Side-chain substitutions in a nanobody against an antibiotic biosynthesis monooxygenase

The target was an antibiotic biosynthesis monooxygenase from the Bacteroidota/Chlorobiota group, or possibly one domain of it: MPKPLIRIVTMTFRPECAAAFVQLFDSVSDRIRRSPGCRHLTLLRDVDHPARFTTYSVWDSQDHLDDYRATTLFETTWKETKSMFAEPPVATSYVVERSDGAITSNQPLAGT

The starting binder was a nanobody of 112 residues: EVQLVESGGGLVQAGGSLRLSCVASGITLKDNFTAWYRQPPGNERDWVATINIFGPGYADSVKGRFTVSRDNAKNTLYLQMNSLEPEDTATYYCWDLRNNIWGQGTLVTVSS

A model of the two together, with the target as the first chain:
């Protein structure tokens, strides 16, 4: 199996938009997780910057991420998201080099 | 020119109901990301409810009591507020995220 792809996107919003972005994420996150090849999706908020968020997502491959990014779901969601930015977003893709856990699975990180 | 005009605020006893309206001109609200915010006296503006293309969403403090809706024929966003509490006292604002336009606000006062 090819190594999974980790996609990290950090977004800084205008302060008044932070709650609206979280609501947008909540309204689409299940649909994104059901995209072909999507293994995991988590939204993180910066502890020192309450309007800065990071999406952490795991994909079966770059091709799966590219296919998702070509969908109407992505296009519509991103158009709304871009309108809320205070700063340009930063996006980087990774493969796992070393790990001691389930960072690339859809298993919850907290114990069950 | 784009304008949002709120109405329907007033004085109401605790346990009562009000319906707020936000009439838009210069834009079509259909398919827009629109929201209700409120600013309690002496406090910052807080998110209340949102409609986006994926549906409505609510702040935890108003879930089950407030309902947001849109009438596309009248180009109007509504907020139905039931079971009002004194803590709901605030100026309520309509916001169109895409154009970053706020209304002038309508005051709601909930007395015990």
């Amino acid at each position: 199996m090819p190594k999974p792809l980790i996609r990290i996107v950090t977004m800084t919003f205008r302060p008044e938009c932070a709650a609206a972005f979280v609501q947008l994420f909540d309204s689409v996150s299940d649909r994104i997780r059901r995209s072909p090849g999507c293994r995991h999706l988590t939204l993180l908020r910066d502890v020192d910057h309450p309007a800065r968020f990071t999406t952490y997502s795991v994909w079966d491959s770059q091709d799966h991420l590219d296919d998702y990014r070509a969908t109407t779901l992505f296009e519509t969601t991103w158009k709304e998201t871009k309108s809320m930015f205070a700063e340009p977003p930063v996006a980087t893709s990774y493969v796992v080099e070393r790990s001691d856990g389930a960072i690339t699975s859809n298993q919850p990180l907290a114990g069950t | 020119e784009v304008q949002l005009v709120e109405s329907g605020g007033g004085l109401v006893q605790a346990g009562g109901s009000l319906r707020l309206s936000c009439v838009a001109s210069g834009i079509t609200l259909k398919d827009n990301f629109t929201a209700w915010y409120r600013q309690p006296p002496g406090n910052e503006r807080d998110w209340v409810a949102t409609i986006n293309i994926f549906g409505p969403g609510y702040a935890d403090s108003v879930k089950g009591r407030f309902t947001v809706s849109r009438d596309n024929a009248k180009n109007t966003l509504y907020l139905q507020m039931n079971s009002l509490e004194p803590e709901d006292t605030a100026t309520y604002y309509c916001w169109d995220l895409r154009n970053n336009i706020w209304g002038q606000g309508t005051l709601v006062t909930v007395s015990s």

The site was mostly helical, with nonpolar target residues such as Ala20, Leu24, Val28 and Met84 alongside polar Gln23 and acidic Glu80. The nanobody met it with its three binding loops (CDR1, CDR2 and CDR3) and part of its framework. All structures and binding effects here were computed, and would need experiments to confirm them.

Each mutant was made from, and compared with, the best design so far, called the template. Numbering is sequential along each chain and follows no antibody scheme.

The first mutant changed binder Phe33 to Trp in CDR1 and Gly57 to Lys in CDR2. Phe33 had rested against target Ala20, Leu24 and Glu80, while Gly57 grazed Gln23. Predicted binding was far worse than the template's. No reliable bound arrangement emerged. Either larger side chain might have crowded the interface, but their effects could not be separated.

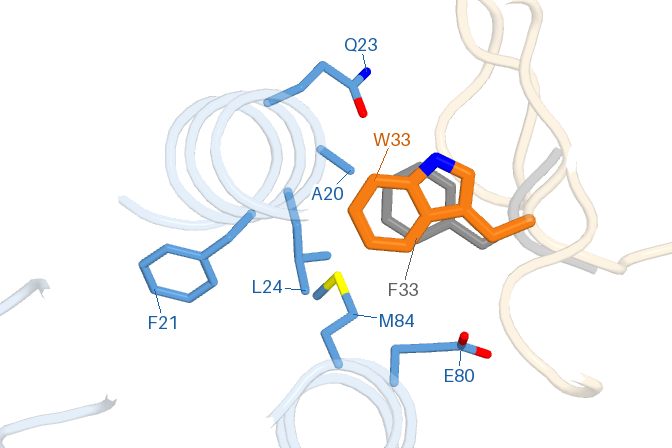
Phe33 to Trp, with the old side chain gray, the new one orange, and target residues including Ala20, Leu24 and Glu80 blue. The close-ups each come from a single predicted structure, whose polar contacts are dashed; the text goes by what most predictions agree on, which may be fewer bonds.

In CDR3, Asn100 to Tyr replaced a residue that only brushed target Arg14 and Glu16. The modelling suggested that this hindered recognition of the target. The binder could not be placed with confidence, so the cause remained unclear, although a lightly engaged position need not have room for an aromatic ring.

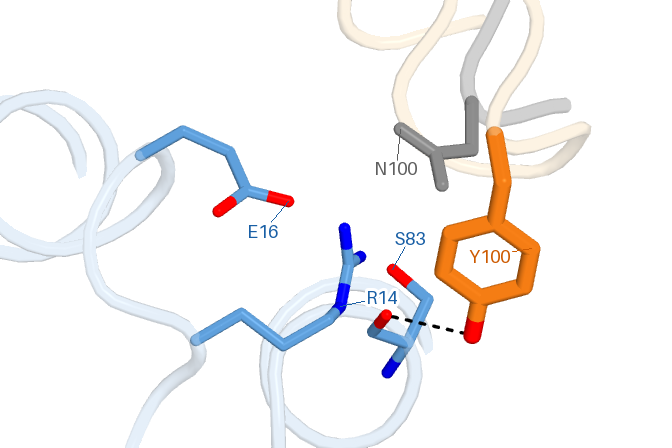
Asn100 to Tyr, beside target Arg14, Glu16 and Ser83.

Tyr58 to Phe removed the hydroxyl from a CDR2 residue in marginal contact with target Gln23. Predicted engagement was comparable to that of the template, which was retained. Phenylalanine met Gln23 just as faintly, suggesting that the hydroxyl contributed little.

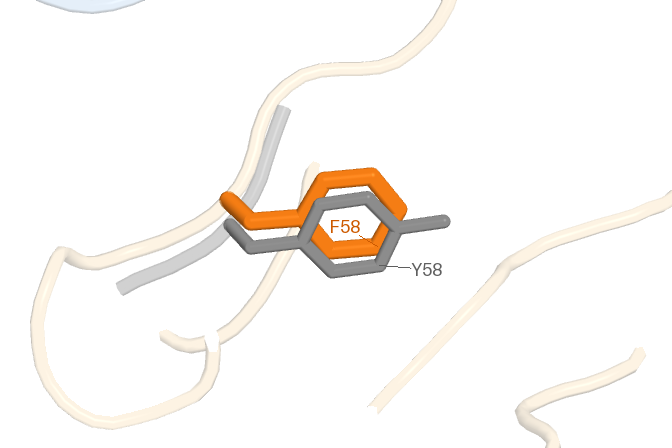
Tyr58 to Phe, with no target residue near enough to be drawn.

Gly57 to Arg was paired with Leu97 to Ile in CDR3. The glycine had grazed target Gln23, and the leucine had leaned on Met84. This mutant was predicted to be a weaker binder. Its position on the target was uncertain. Arginine's bulk or isoleucine's branching near the backbone could have been responsible.

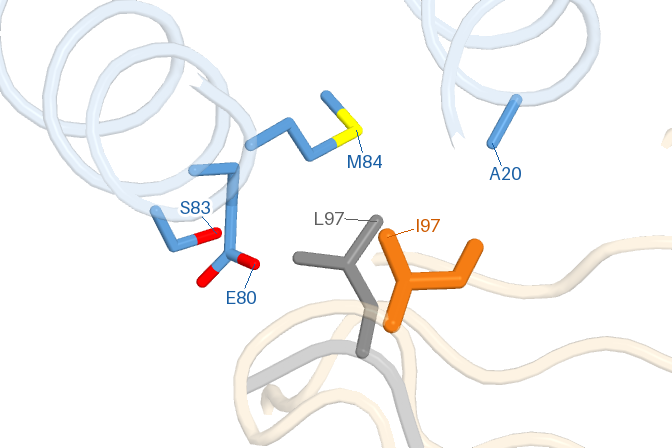
Leu97 to Ile, among target Ala20, Glu80, Ser83 and Met84.

The next mutant combined Asn32 to Arg in CDR1 with Thr50 to Ser in CDR2. Asn32 had made no lasting target contact, while Thr50 lay against target Gln23. With these substitutions, the binder was predicted to hold the target far more firmly, and it became the template. Arg32 still had no steady partner and Ser50 still lay against Gln23, so the contacts did not explain the gain. Losing threonine's methyl group may have eased the fit, but neither substitution could be credited alone.

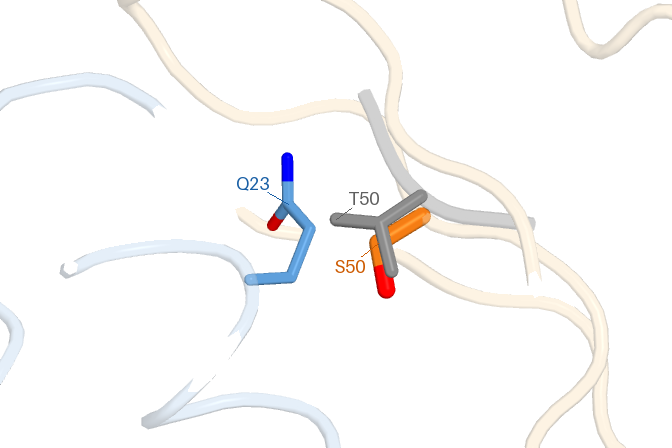
Thr50 to Ser, next to target Gln23.

Leu97 to Asn put a polar amide in place of a hydrocarbon side chain that, in this template, touched target Glu80, Ser83 and Met84. Computed binding got better, and the substitution was carried forward. Asn97 hydrogen-bonded to both the backbone and the side chain of Glu80 while staying against Met84. Similar in size to leucine, it probably filled the same space while satisfying nearby polar groups.

The surrounding interface shifted too. The backbone of binder Phe33 gained a hydrogen bond to target Glu80, and binder Trp47 and Trp95 reached Ala20 and Met84, respectively. Meanwhile, binder Asn52 lost a hydrogen bond to target Gln23, and Ile53 and Phe54 lost their respective contacts with target Thr76 and Leu24.

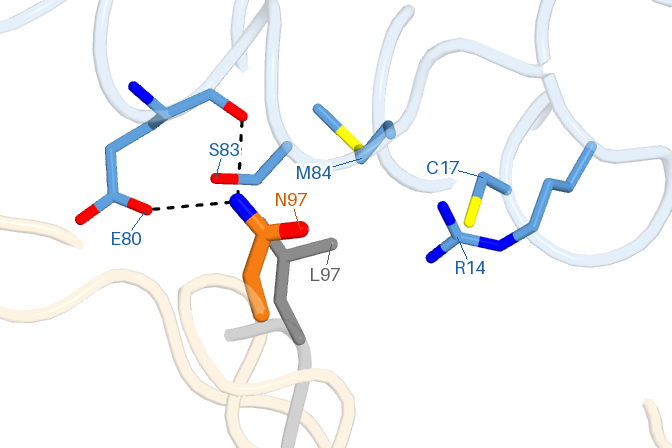
Leu97 to Asn, with target residues including Glu80, Ser83 and Met84.

Pro56 to Thr altered a CDR2 residue that scarcely reached target Gln23. Predicted binding was better than the template's, so this mutant took its place. Thr56 had the same faint contact, leaving no direct explanation. Proline restricts the backbone, and replacing it may have let the loop settle more favorably.

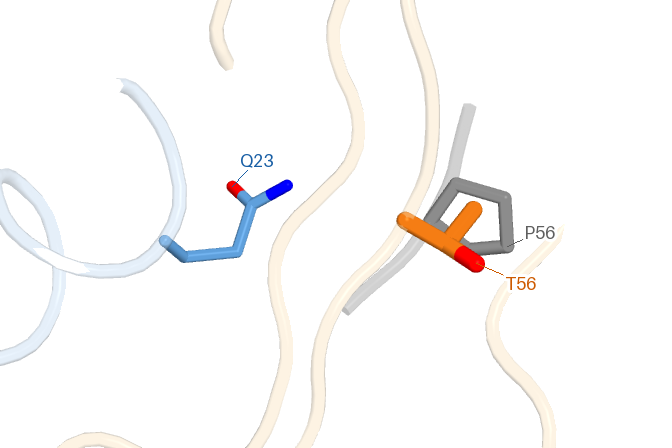
Pro56 to Thr, near target Gln23.

Phe54 to Val in CDR2 came together with Asn97 to Ile. The phenyl ring had spanned target Ser27, Val28, Arg31, Leu73 and Thr76, while Asn97 bonded to Glu80 and touched Met84. The modelling suggested that the pair greatly hindered recognition. Val54 fell short of Leu73 and Thr76. Ile97 kept Met84 and made a backbone hydrogen bond to target Ser83, but lost the bonds to Glu80. Other losses included a hydrogen bond that binder Ser50 had by then formed with target Gln23. Reduced packing and lost polar contacts were both plausible causes.

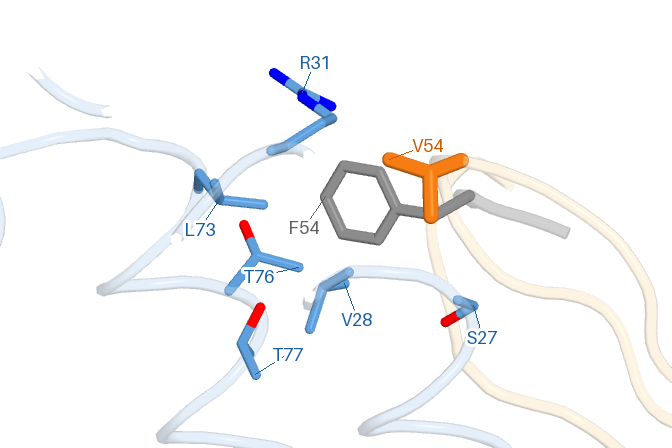
Phe54 to Val, with target residues including Val28, Arg31, Leu73 and Thr76.

Another mutant joined Phe54 to Leu with Arg98 to Leu in CDR3. Phe54 had covered the patch just described, and Arg98 had formed a salt bridge with target Glu80 while lying against the similarly charged Lys79. Predicted engagement was reduced relative to the template. Leu54 also missed Leu73 and Thr76, and Leu98 touched Lys79 and Glu80 without any charge pairing. Relief of the repulsion, along with new hydrogen bonds from binder Asn97 to target Ser83, apparently did not make up for losing the ring, the salt bridge or both.

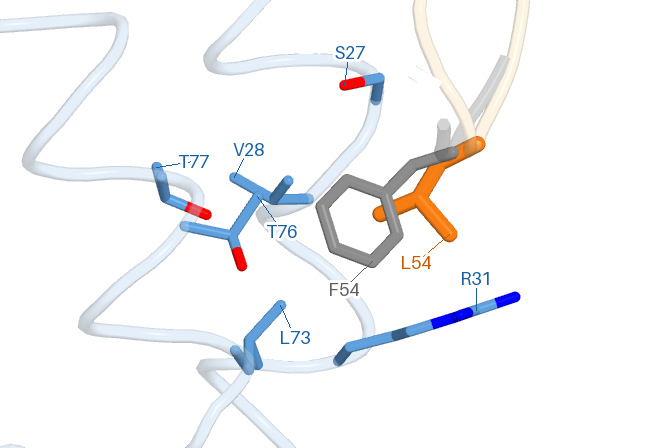
Phe54 to Leu, with target residues including Ser27, Val28, Leu73 and Thr76.

Asn97 to Ile was then made alone, replacing the amide that bonded to target Glu80 and rested on Met84. In the predictions, this mutant behaved as a severely compromised binder. Ile97 retained Met84, but its side chain could not form hydrogen bonds, and the contacts that binder Phe33, Trp47 and Trp95 had gained with asparagine disappeared. Losing this network was the likely cause. Because this substitution sufficed for a large drop, the cost of Val54 in the earlier pair remained unknown.

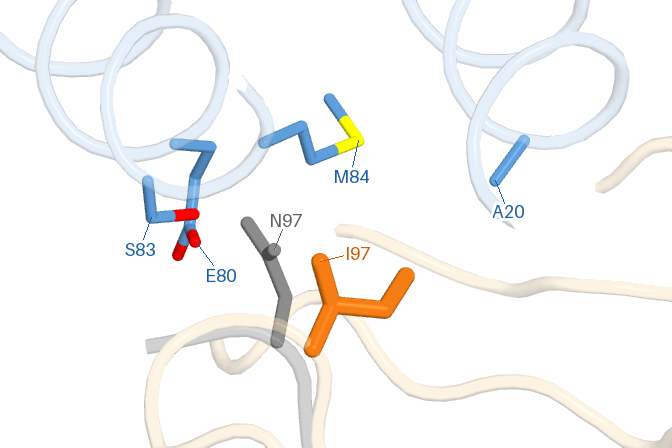
Asn97 to Ile, among target Ala20, Glu80, Ser83 and Met84.

Asp31 to Trp in CDR1 was combined with Gly57 to Ile. The old residues had only skimmed target Glu80 and Gln23, respectively. With both changes, the binder was expected to hold the target much less firmly. No dependable complex was obtained. Each substitution added considerable bulk, and either could have disturbed its loop.

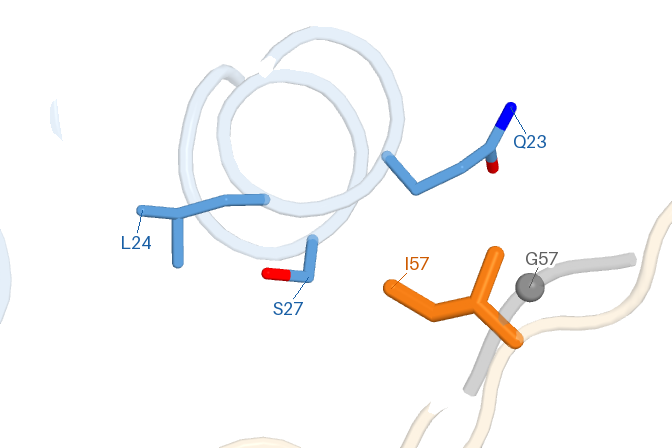
Gly57 to Ile, beside target Gln23, Leu24 and Ser27.

Gly57 to Leu changed only that glycine, with its slight contact to target Gln23. Computed binding got far worse. The binder had no well-defined placement, and this time the loss could be assigned to position 57. Every mutant with lysine, arginine, isoleucine or leucine there had fared poorly, consistent with a need for glycine's small size or backbone freedom.

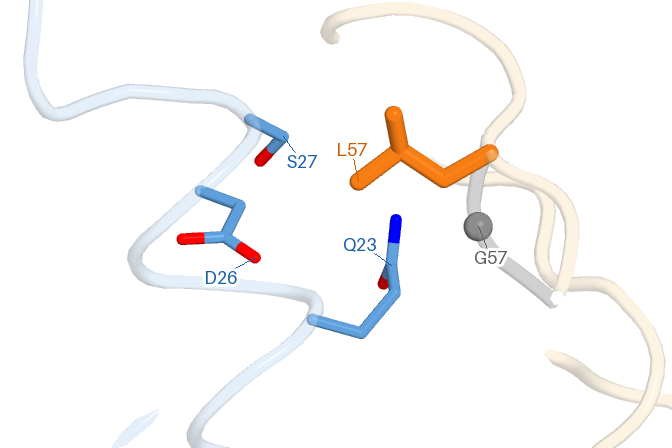
Gly57 to Leu, beside target Gln23, Asp26 and Ser27.

Nearby in CDR2, Gly55 to Trp replaced a residue in light contact with target Gln23 and Ser27. Predicted binding came out far worse than the template's. The complex was too uncertain for new contacts to be read. The large indole may not have fitted, or the loop may have needed a bend that glycine adopts easily.

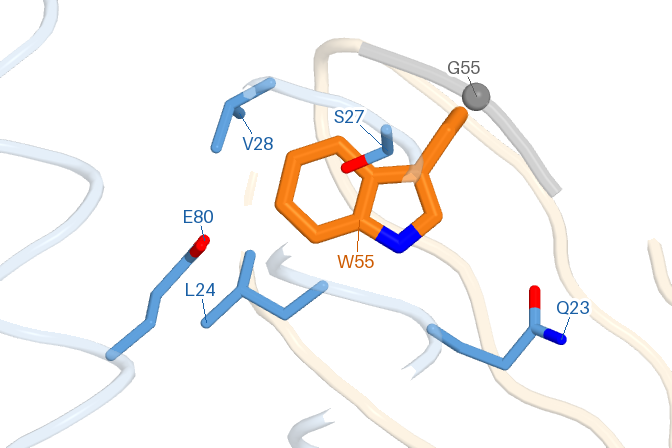
Gly55 to Trp, with target residues including Gln23, Leu24 and Ser27.

Ser50 to Thr restored a starting residue and was paired with Asn97 to Asp. Ser50 had hydrogen-bonded to target Gln23, and Asn97 to Glu80. The modelling indicated that recognition was strongly impaired. Thr50 touched Gln23 without the hydrogen bond, while Asp97 kept Met84 but placed a negative charge beside Glu80. Aspartate resembles asparagine in shape yet lacks its hydrogen-bond donor, so repulsion and lost bonding were a plausible explanation, though Thr50 may have contributed too.

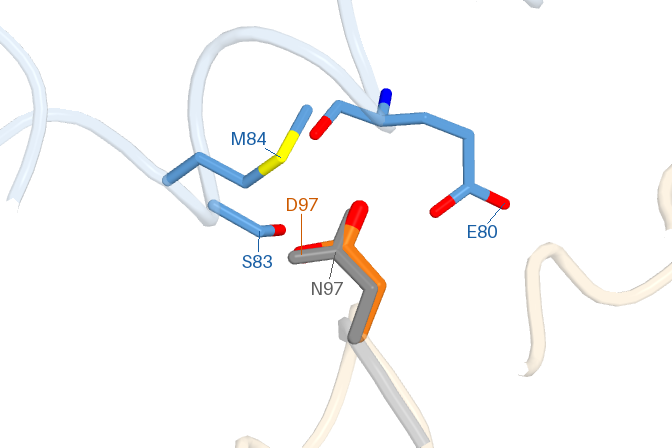
Asn97 to Asp, next to target Glu80, Ser83 and Met84.

Ser50 to Asn exchanged the hydroxyl bonded to target Gln23 for a longer amide. This mutant was predicted to be a poorer binder. Asn50 only brushed target Ala20 and Gln23, and the backbone of binder Phe33 lost its bond to Glu80. Polarity alone seemed insufficient here, with serine's compact shape probably placing its hydroxyl more suitably.

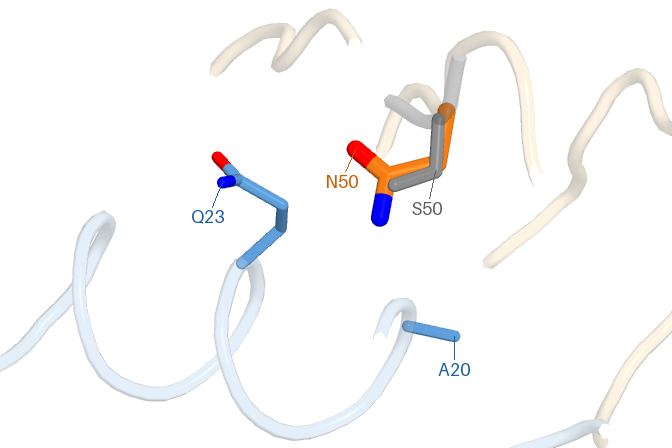
Ser50 to Asn, near target Ala20 and Gln23.

Asn97 to Ser shortened the side chain that bonded to target Glu80 and leaned on Met84. With serine, the binder was predicted to hold the target less firmly. Ser97 kept the bond to the Glu80 backbone and added bonds to target Ser83, but lost the Glu80 side chain and Met84. This partial replacement might explain why it cost less than isoleucine.

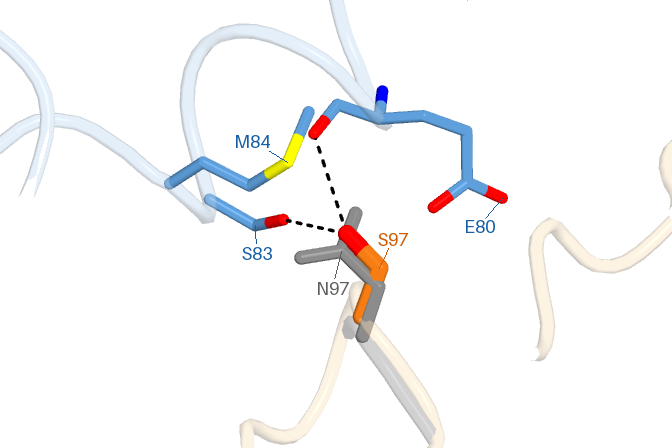
Asn97 to Ser, next to target Glu80, Ser83 and Met84.

The best design overall carried Asn32 to Arg, Thr50 to Ser, Pro56 to Thr and Leu97 to Asn. Its interface was confidently modelled, and its predicted binding was far better than that of the starting nanobody.

Its sequence was: EVQLVESGGGLVQAGGSLRLSCVASGITLKDRFTAWYRQPPGNERDWVASINIFGTGYADSVKGRFTVSRDNAKNTLYLQMNSLEPEDTATYYCWDNRNNIWGQGTLVTVSS

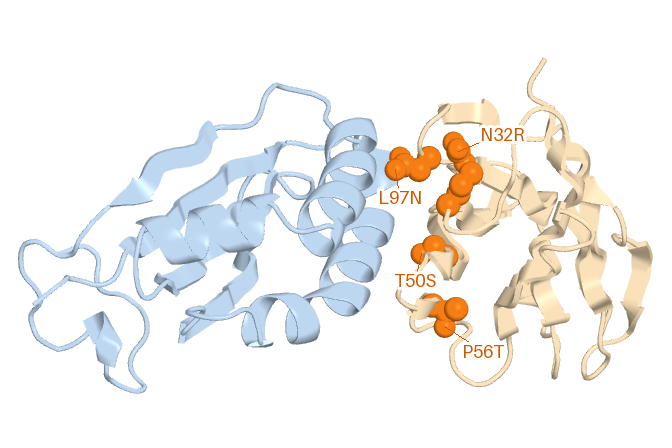
The final complex, with the target pale blue, the binder pale orange, and side chains that differ from the start as orange spheres.

Against this target, the predictions favored aromatic packing combined with compact, well-placed polar groups. Binder Phe33, Trp47 and Trp95 covered the surface around target Ala20 and Met84, and Phe54 reached Leu73 and Thr76 where smaller side chains did not. Binder Tyr37 bonded to the backbone of target Glu16, Asn52 bonded to Ser27, and Arg98 paired with Glu80. None of these was changed alone, so their individual importance remained an inference.

The clearest preference was at binder position 97, for a neutral amide able to donate hydrogen bonds to target Glu80 while touching Met84. The predictions also favored a small serine at 50 facing target Gln23, introduced together with Arg32, and threonine over proline at 56. They argued against isoleucine or serine at 97, probably against a negative charge there, and against bulky replacements for Gly55 and Gly57, however little those glycines touched the target.